Client: The target is the anti-sigma factor antagonist from Kutzneria: MTDPHSTLEVVREDEEHAVVVRVLGELDMATTPLLAQRLYEAESTVVPPTPVVLDLGRLRFIGSTGLALLIEHHRRCAELGIELRLVADHNAVLKPLHLTSLDTIFTVVPTMRQALDIEG

The starting nanobody, numbered sequentially along its chain, is: QVQLQESGGGLVQAGGSLRLSCAASGNISGIYWTGWYRQAPGKEREFVAGIYRSGRTRYADSVKGRFTISRDNAKNTVYLQMNSLKPEDTAVYYCAVVQKRPGLPLSSDAYWGQGTQVTVSS

In silico complex, binder last:
Amino acid sequence: MTDPHSTLEVVREDEEHAVVVRVLGELDMATTPLLAQRLYEAESTVVPPTPVVLDLGRLRFIGSTGLALLIEHHRRCAELGIELRLVADHNAVLKPLHLTSLDTIFTVVPTMRQALDIEG
Amino acid sequence: QVQLQESGGGLVQAGGSLRLSCAASGNISGIYWTGWYRQAPGKEREFVAGIYRSGRTRYADSVKGRFTISRDNAKNTVYLQMNSLKPEDTAVYYCAVVQKRPGLPLSSDAYWGQGTQVTVSS
Repeated sequence: MTDPHSTLEVVREDEEHAVVVRVLGELDMATTPLLAQRLYEAESTVVPPTPVVLDLGRLRFIGSTGLALLIEHHRRCAELGIELRLVADHNAVLKPLHLTSLDTIFTVVPTMRQALDIEG
Repeated sequence: QVQLQESGGGLVQAGGSLRLSCAASGNISGIYWTGWYRQAPGKEREFVAGIYRSGRTRYADSVKGRFTISRDNAKNTVYLQMNSLKPEDTAVYYCAVVQKRPGLPLSSDAYWGQGTQVTVSS
């Protein structure tokens, strides 16, 4: 059931080579619980080498709680042996990642095609 | 079109070591991942360790520091060195490969071995 107060939409699509979680809207303190739940669900269903791909291409804003969520799930995926890949090519996401140096930790690619073509 | 021959399983006392082998033959071009998985009675199959074509490795937390995956390209064989074995490592161990399907981007086939039993007694 979609949260009627959410400014965030999260859509899951299972591809042959990946579980894709697409995010639209704003990722802040009010909306991170929705994405957290969906990421936990996706991470529980994948088996390496299948990655989780988080498509942030339509995310308009990511606040500090959103960045903390990404850090938490990067760590969880590493513990499970799962690869987490981020798709983003715009400043609303890239600038915060750069300013926090998280762009050196996360796998970030500009397009979904590139995220699906990574062979490790 | 890929055949996998697993070997190296057996009975070992806790604290001991085993080395599993997964030899690949047939049409092996396009393999980009080889992984070890295990299934204990009454449990779901779980990931243990894997290696990409690039040589990058991944491990489940439960085996990090105790198990090492490696590859011998000349023999088309992937090894799992299992040290400091515990009774909870007891399971059937399966090797699997994922191979890119020619002509179809983002498509692949998975091939599985028959499994080899590892039993760790206390």

Consultant: All the structures and effects on binding here are presumably reasonable guesses from a structure prediction model, not measurements.

Client: What does the substitution R58K do in the binder's CDR2?

Consultant: It is predicted to weaken binding greatly. In the parent, meaning the best design so far, Arg58 rests against the target's loop residues Gly81 and Glu83. With lysine, the model cannot place the binder reliably. Both side chains are positive, so charge alone is evidently not enough.

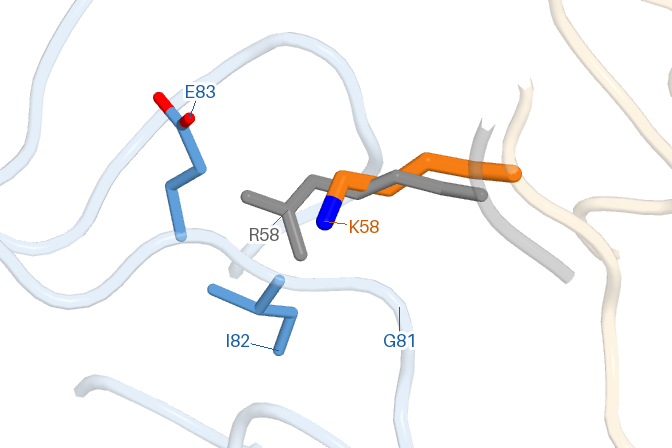
R58K beside target Gly81, Ile82 and Glu83, with the old side chain gray, the new one orange and target residues blue. These views use one predicted model apiece and draw its polar contacts as dashes; a bond that most other predictions lack is treated as absent in the text.

Client: What about W33F, in CDR1?

Consultant: Predicted affinity is lower. The binder's Trp33 lies against target Pro48 and Pro49, and the phenylalanine variant has no dependable pose. Proline rings stack well on aromatic faces, and the smaller ring probably covers this pair less fully.

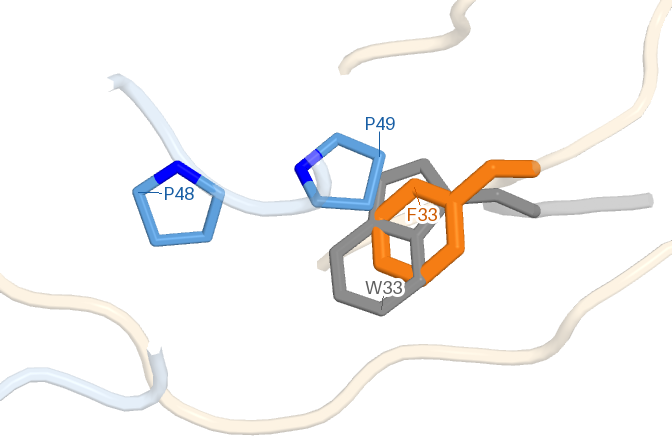
W33F with target Pro48 and Pro49.

Client: The next step is Y52N, in CDR2.

Consultant: That is expected to be a much weaker binder. The parent's Tyr52 hydrogen-bonds to target Glu83 and leans on Glu119 and Gly120 at the target's C-terminus. Asparagine can also hydrogen-bond, but lacks the reach and the broad ring, which may be why no convincing complex emerges.

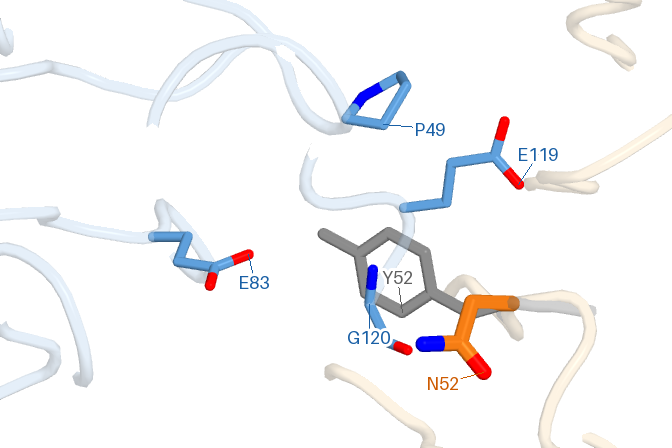
Y52N laid onto the earlier design's pose, with target Pro49, Glu83, Glu119 and Gly120.

Client: How does L106A fare in CDR3?

Consultant: Predicted affinity is essentially unchanged, so the parent stays. Leucine and alanine alike only graze target Glu16 and His17, so trimming the side chain presumably costs little. Elsewhere, the binder's Tyr52 and Ser54 lose contacts with target Gly120, while its Lys100 gains one, and its Ser54 and Arg56 make polar contacts with target Glu119.

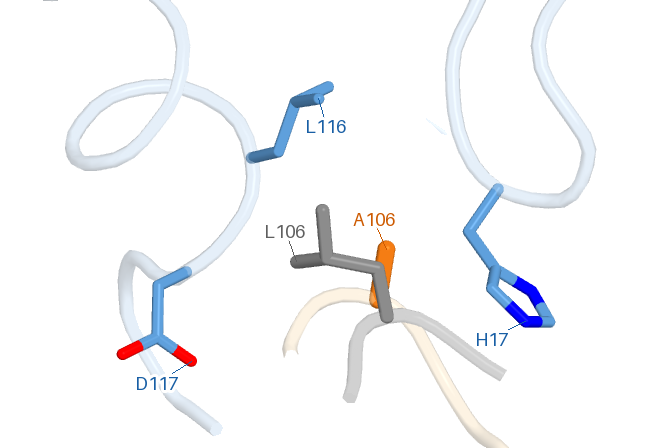
L106A with target His17, Leu116 and Asp117.

Client: And Y52R?

Consultant: It is predicted to diminish binding sharply. Arginine might seem suited to target Glu83 and Glu119, both of which the parent's tyrosine touches, yet the variant finds no reliable pose. A flexible, charged chain appears to be a poor replacement for the ring.

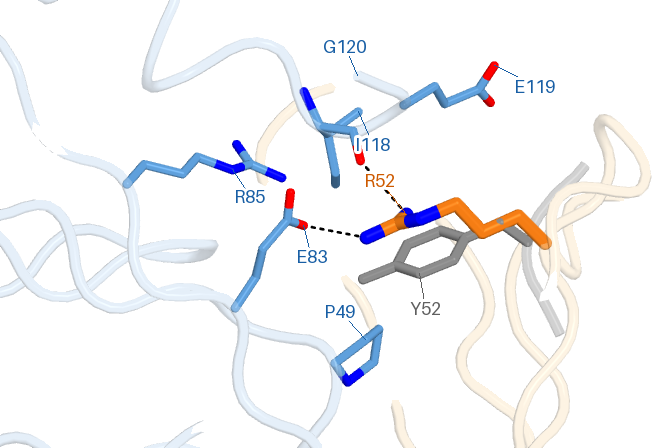
Y52R with target Pro49, Glu83, Arg85, Ile118, Glu119 and Gly120.

Client: What happens with Y52S?

Consultant: Predicted affinity falls a long way, and the binder's placement becomes uncertain. Serine keeps a hydroxyl, but holds it close to the backbone. It probably can neither reach target Glu83 nor cover Glu119 and Gly120 as tyrosine does.

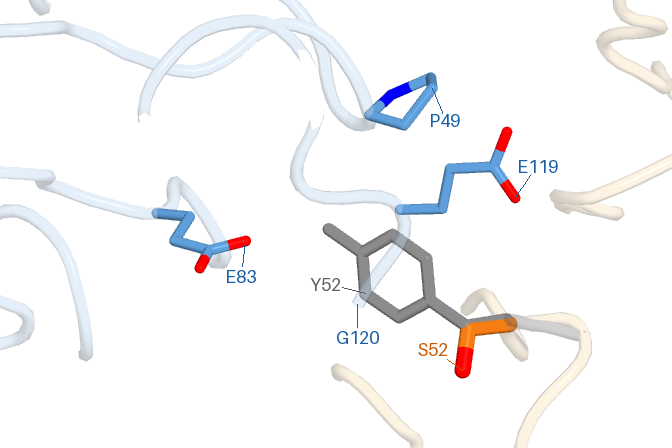
Y52S laid onto the earlier design's pose, with target Pro49, Glu83, Glu119 and Gly120.

Client: What does V98L do in CDR3?

Consultant: It is predicted to weaken binding. Both valine and leucine sit against target Pro49, so the contacts do not explain the difference. The compact valine may simply fit the space better.

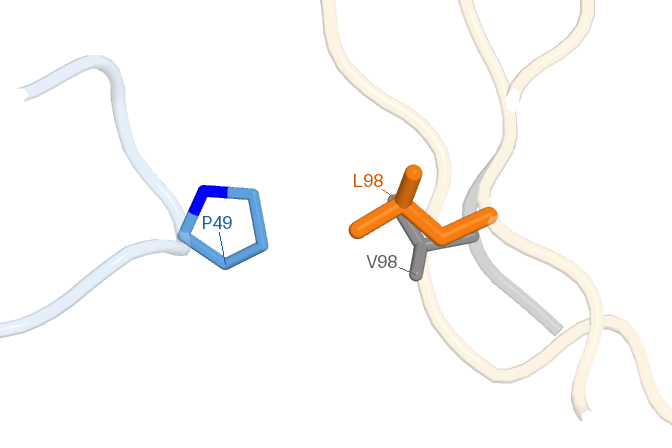
V98L with target Pro49.

Client: How about Y52H?

Consultant: This variant is expected to be a far weaker binder, and it has no trustworthy pose. Histidine is aromatic, but smaller and more polar than tyrosine. That seems insufficient to span the target surface from Glu83 to Glu119 and Gly120.

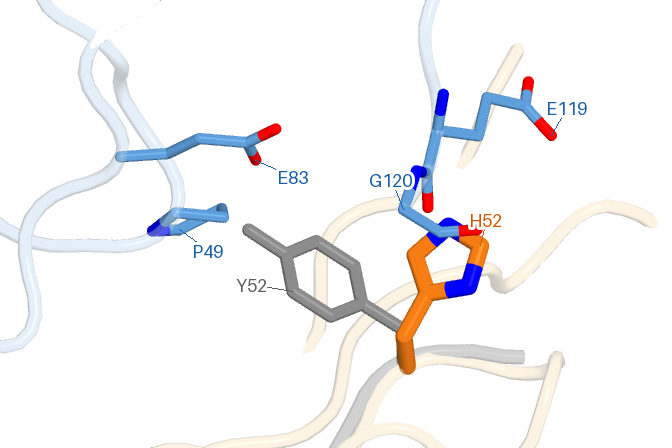
Y52H laid onto the earlier design's pose, with target Pro49, Glu83, Glu119 and Gly120.

Client: And Y52W?

Consultant: Predicted binding is about the same, so the parent keeps tyrosine. Tryptophan gives up the hydrogen bond to target Glu83, but stays against Glu119 and Gly120 and also reaches Pro49. The binder's Arg58 loses touch with target Glu83 too. Across the variants at position 52, a large aromatic face seems to matter more than that hydrogen bond.

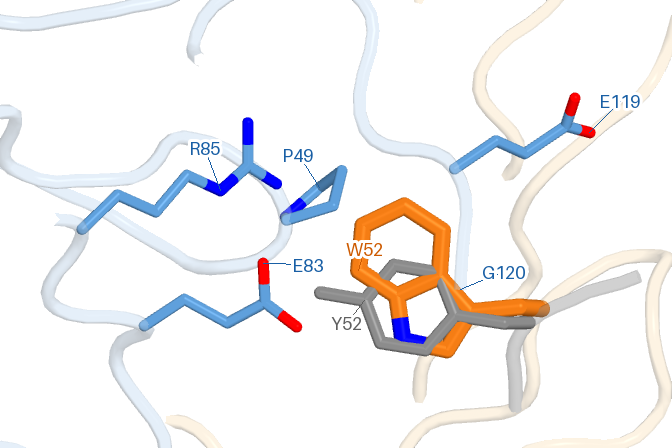
Y52W with target Pro49, Glu83, Arg85, Glu119 and Gly120.

Client: The next substitution is R56E, also in CDR2.

Consultant: Predicted affinity is far lower. The parent's Arg56 forms a salt bridge with target Glu83 and touches Gly120. With glutamate, the model settles on no clear arrangement, plausibly because reversing the charge turns that attraction into repulsion.

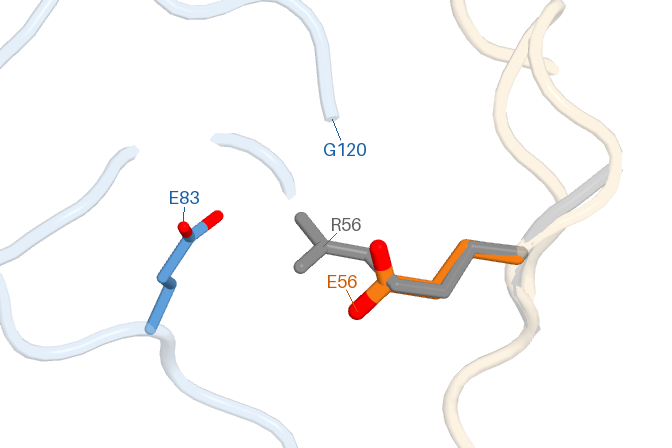
R56E laid onto the earlier design's pose, with target Glu83 and Gly120.

Client: What is the effect of R58Y?

Consultant: It is predicted to diminish binding severely. Arginine's packing against target Gly81 and Glu83 gives way to an uncertain pose. A wide, rigid ring may be hard to accommodate against this loop.

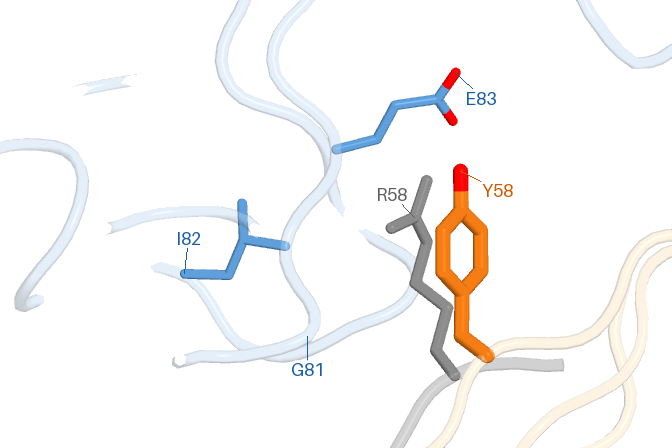
R58Y with target Gly81, Ile82 and Glu83.

Client: What about R101L, in CDR3?

Consultant: That is expected to be a weaker binder. Neither the parent's arginine nor the leucine contacts the target consistently, so the cause is unclear. Losing a positive charge near an acidic target surface could contribute.

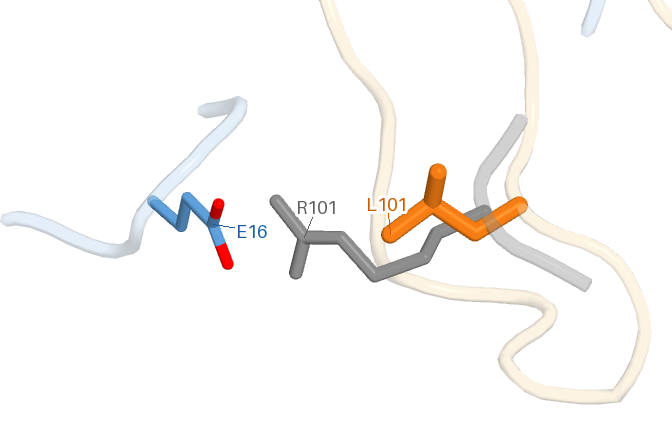
R101L with target Glu16.

Client: And S54Y, in CDR2?

Consultant: Binding is predicted to weaken markedly. The binder's Ser54 hydrogen-bonds to the backbone of target Gly120, whereas the tyrosine variant cannot be positioned with confidence. Its hydroxyl sits much farther out, and its ring may crowd the end of the target chain.

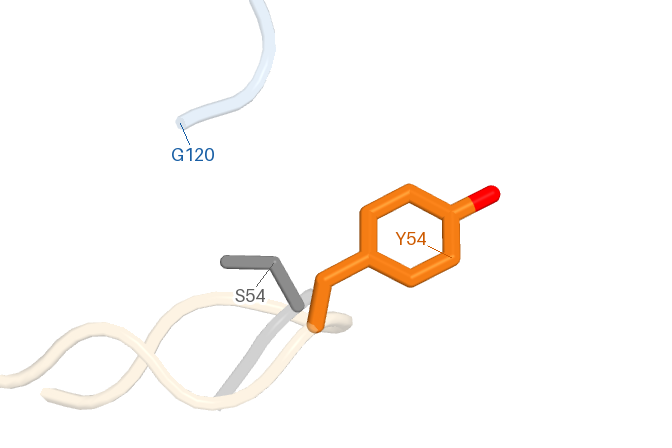
S54Y laid onto the earlier design's pose, with target Gly120.

Client: How does R58S do?

Consultant: Predicted affinity is lower, though the drop is smaller than with lysine or tyrosine. Again no dependable pose emerges. Serine is probably too short to replace arginine's contact with target Gly81 and Glu83.

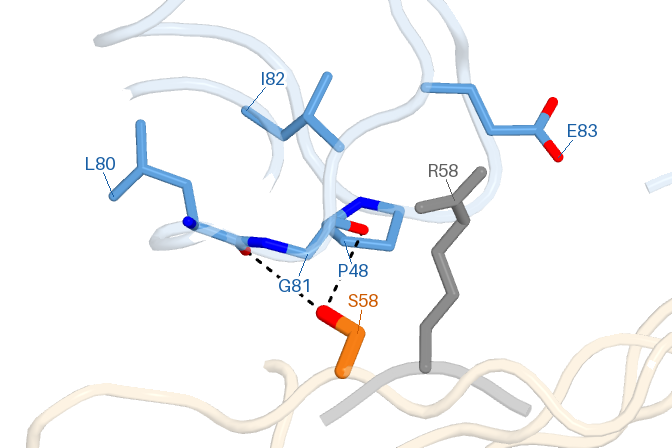
R58S with target Pro48, Leu80, Gly81, Ile82 and Glu83.

Client: And R58L?

Consultant: It is predicted to strengthen binding, and it becomes the parent. Leucine nestles against target Gly81 and Ile82, where arginine touched Gly81 and Glu83, and the pose shifts. In the binder's framework, Phe47 moves from target Pro48 to Leu80, and Tyr37 loses its contacts with target Val47 and Pro48. The binder's Arg101 now reaches target His17, though it also nears the like-charged Arg85. Given the lysine, tyrosine and serine results, a medium-sized nonpolar side chain seems to fit this loop best.

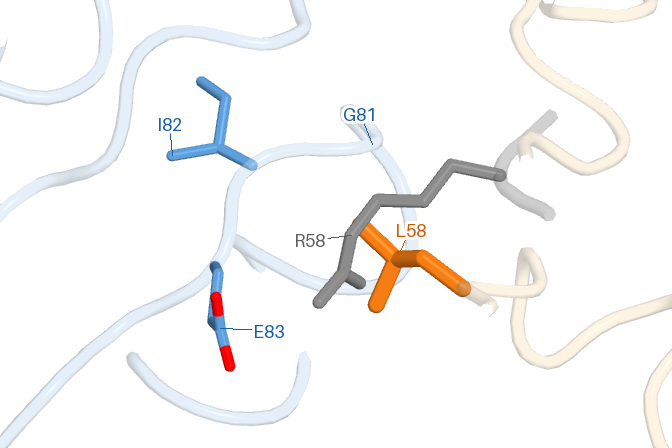
R58L with target Gly81, Ile82 and Glu83.

Client: On that parent, what does Q99P do in CDR3?

Consultant: This step is predicted to boost binding, so it is carried forward with R58L. Neither glutamine nor proline makes a lasting target contact, but other binder residues gain some: Ser54 touches target Glu119, Arg56 hydrogen-bonds to target Thr107, and Leu104 rests on target Glu16. Proline restricts the backbone, so it may act indirectly by holding CDR3 in a suitable shape.

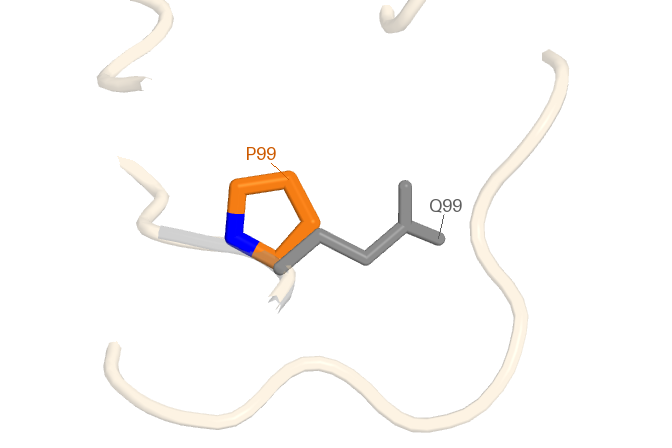
Q99P, with no target residue close enough to be drawn.

Client: What about P105R, in the same loop?

Consultant: Predicted affinity is much lower, and the parent stays. Position 105 has no stable target contact with either residue. Elsewhere, the binder's Tyr32 loses its hydrogen bond and packing with target Glu119, and its Trp33 leaves target Pro48. New contacts, including one from the binder's Arg101 to the backbone of target Asp117, apparently do not compensate. Removing proline may let CDR3 rearrange and disturb the neighbouring CDR1.

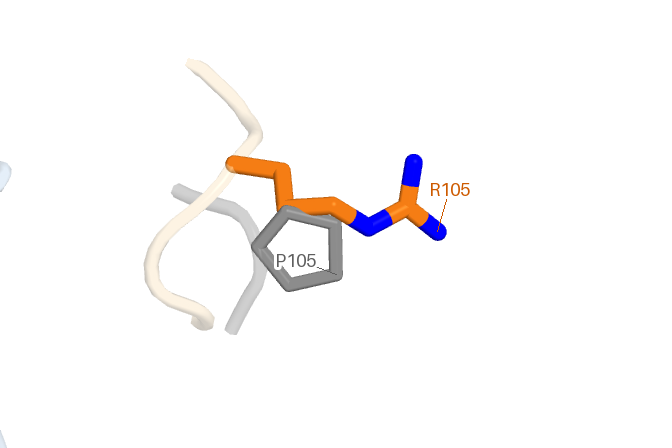
P105R, with no target residue near enough to be drawn.

Client: And R101H?

Consultant: It is expected to be a much weaker binder, so it is not kept. In this parent, Arg101 forms a salt bridge with target Glu119, hydrogen-bonds to the backbone of Leu116 and lies against His17. Histidine replaces all that with a hydrogen bond to target Asp117. The pose shifts, with the binder's Phe47 returning from target Leu80 to Pro48, and its Tyr32 losing contacts with target Pro49 and Glu119. Histidine, like leucine earlier, lacks arginine's reach and dependable charge, which probably matters here.

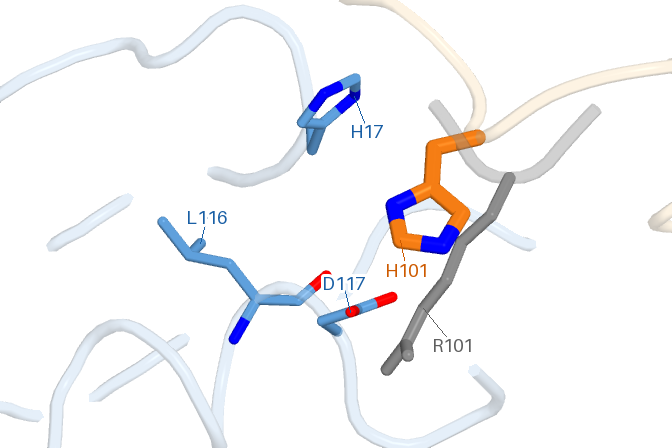
R101H with target His17, Leu116 and Asp117, the old binder laid onto the new pose.

Client: Which design comes out best overall?

Consultant: The one with R58L and Q99P. Its predicted affinity is far higher than the starting design's, although confidence in the modelled interface is only moderate. Its sequence is: QVQLQESGGGLVQAGGSLRLSCAASGNISGIYWTGWYRQAPGKEREFVAGIYRSGRTLYADSVKGRFTISRDNAKNTVYLQMNSLKPEDTAVYYCAVVPKRPGLPLSSDAYWGQGTQVTVSS

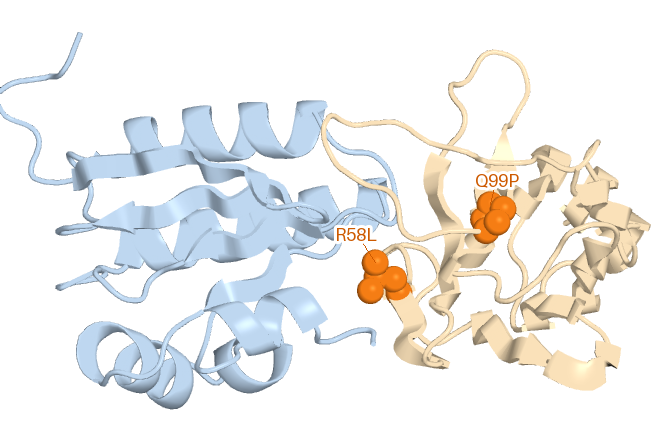
The whole final complex, with the target pale blue, the binder pale orange and the side chains changed from the start as orange spheres.

Client: So what does this target want from a binder?

Consultant: The predictions favor covering the target's Pro48 and Pro49 with rings and compact nonpolar groups. On the binder, that means tryptophan at 33, valine at 98 and a large aromatic at 52, where tyrosine and tryptophan perform similarly. The binder's Tyr32 also touches target Pro49 and Glu119, though it was never varied.

For the target's acidic residues, they favor arginine at binder positions 56 and 101, which pair with target Glu83 and Glu119 respectively. A small serine at 54 suits the backbone of the target's C-terminus, and leucine at 58 suits the target loop around Gly81. Prolines at 99 and 105 appear to support CDR3 without touching the target, while the binder's Leu104 lies along the target stretch from Asp14 to Val19.

The predictions argue against a smaller ring at binder position 33, small or charged residues at 52, a bulky ring at 54, a negative charge at 56, lysine, tyrosine or serine at 58, and leucine at 98. They also disfavor replacing the binder's Arg101 with leucine or histidine, or its Pro105 with arginine.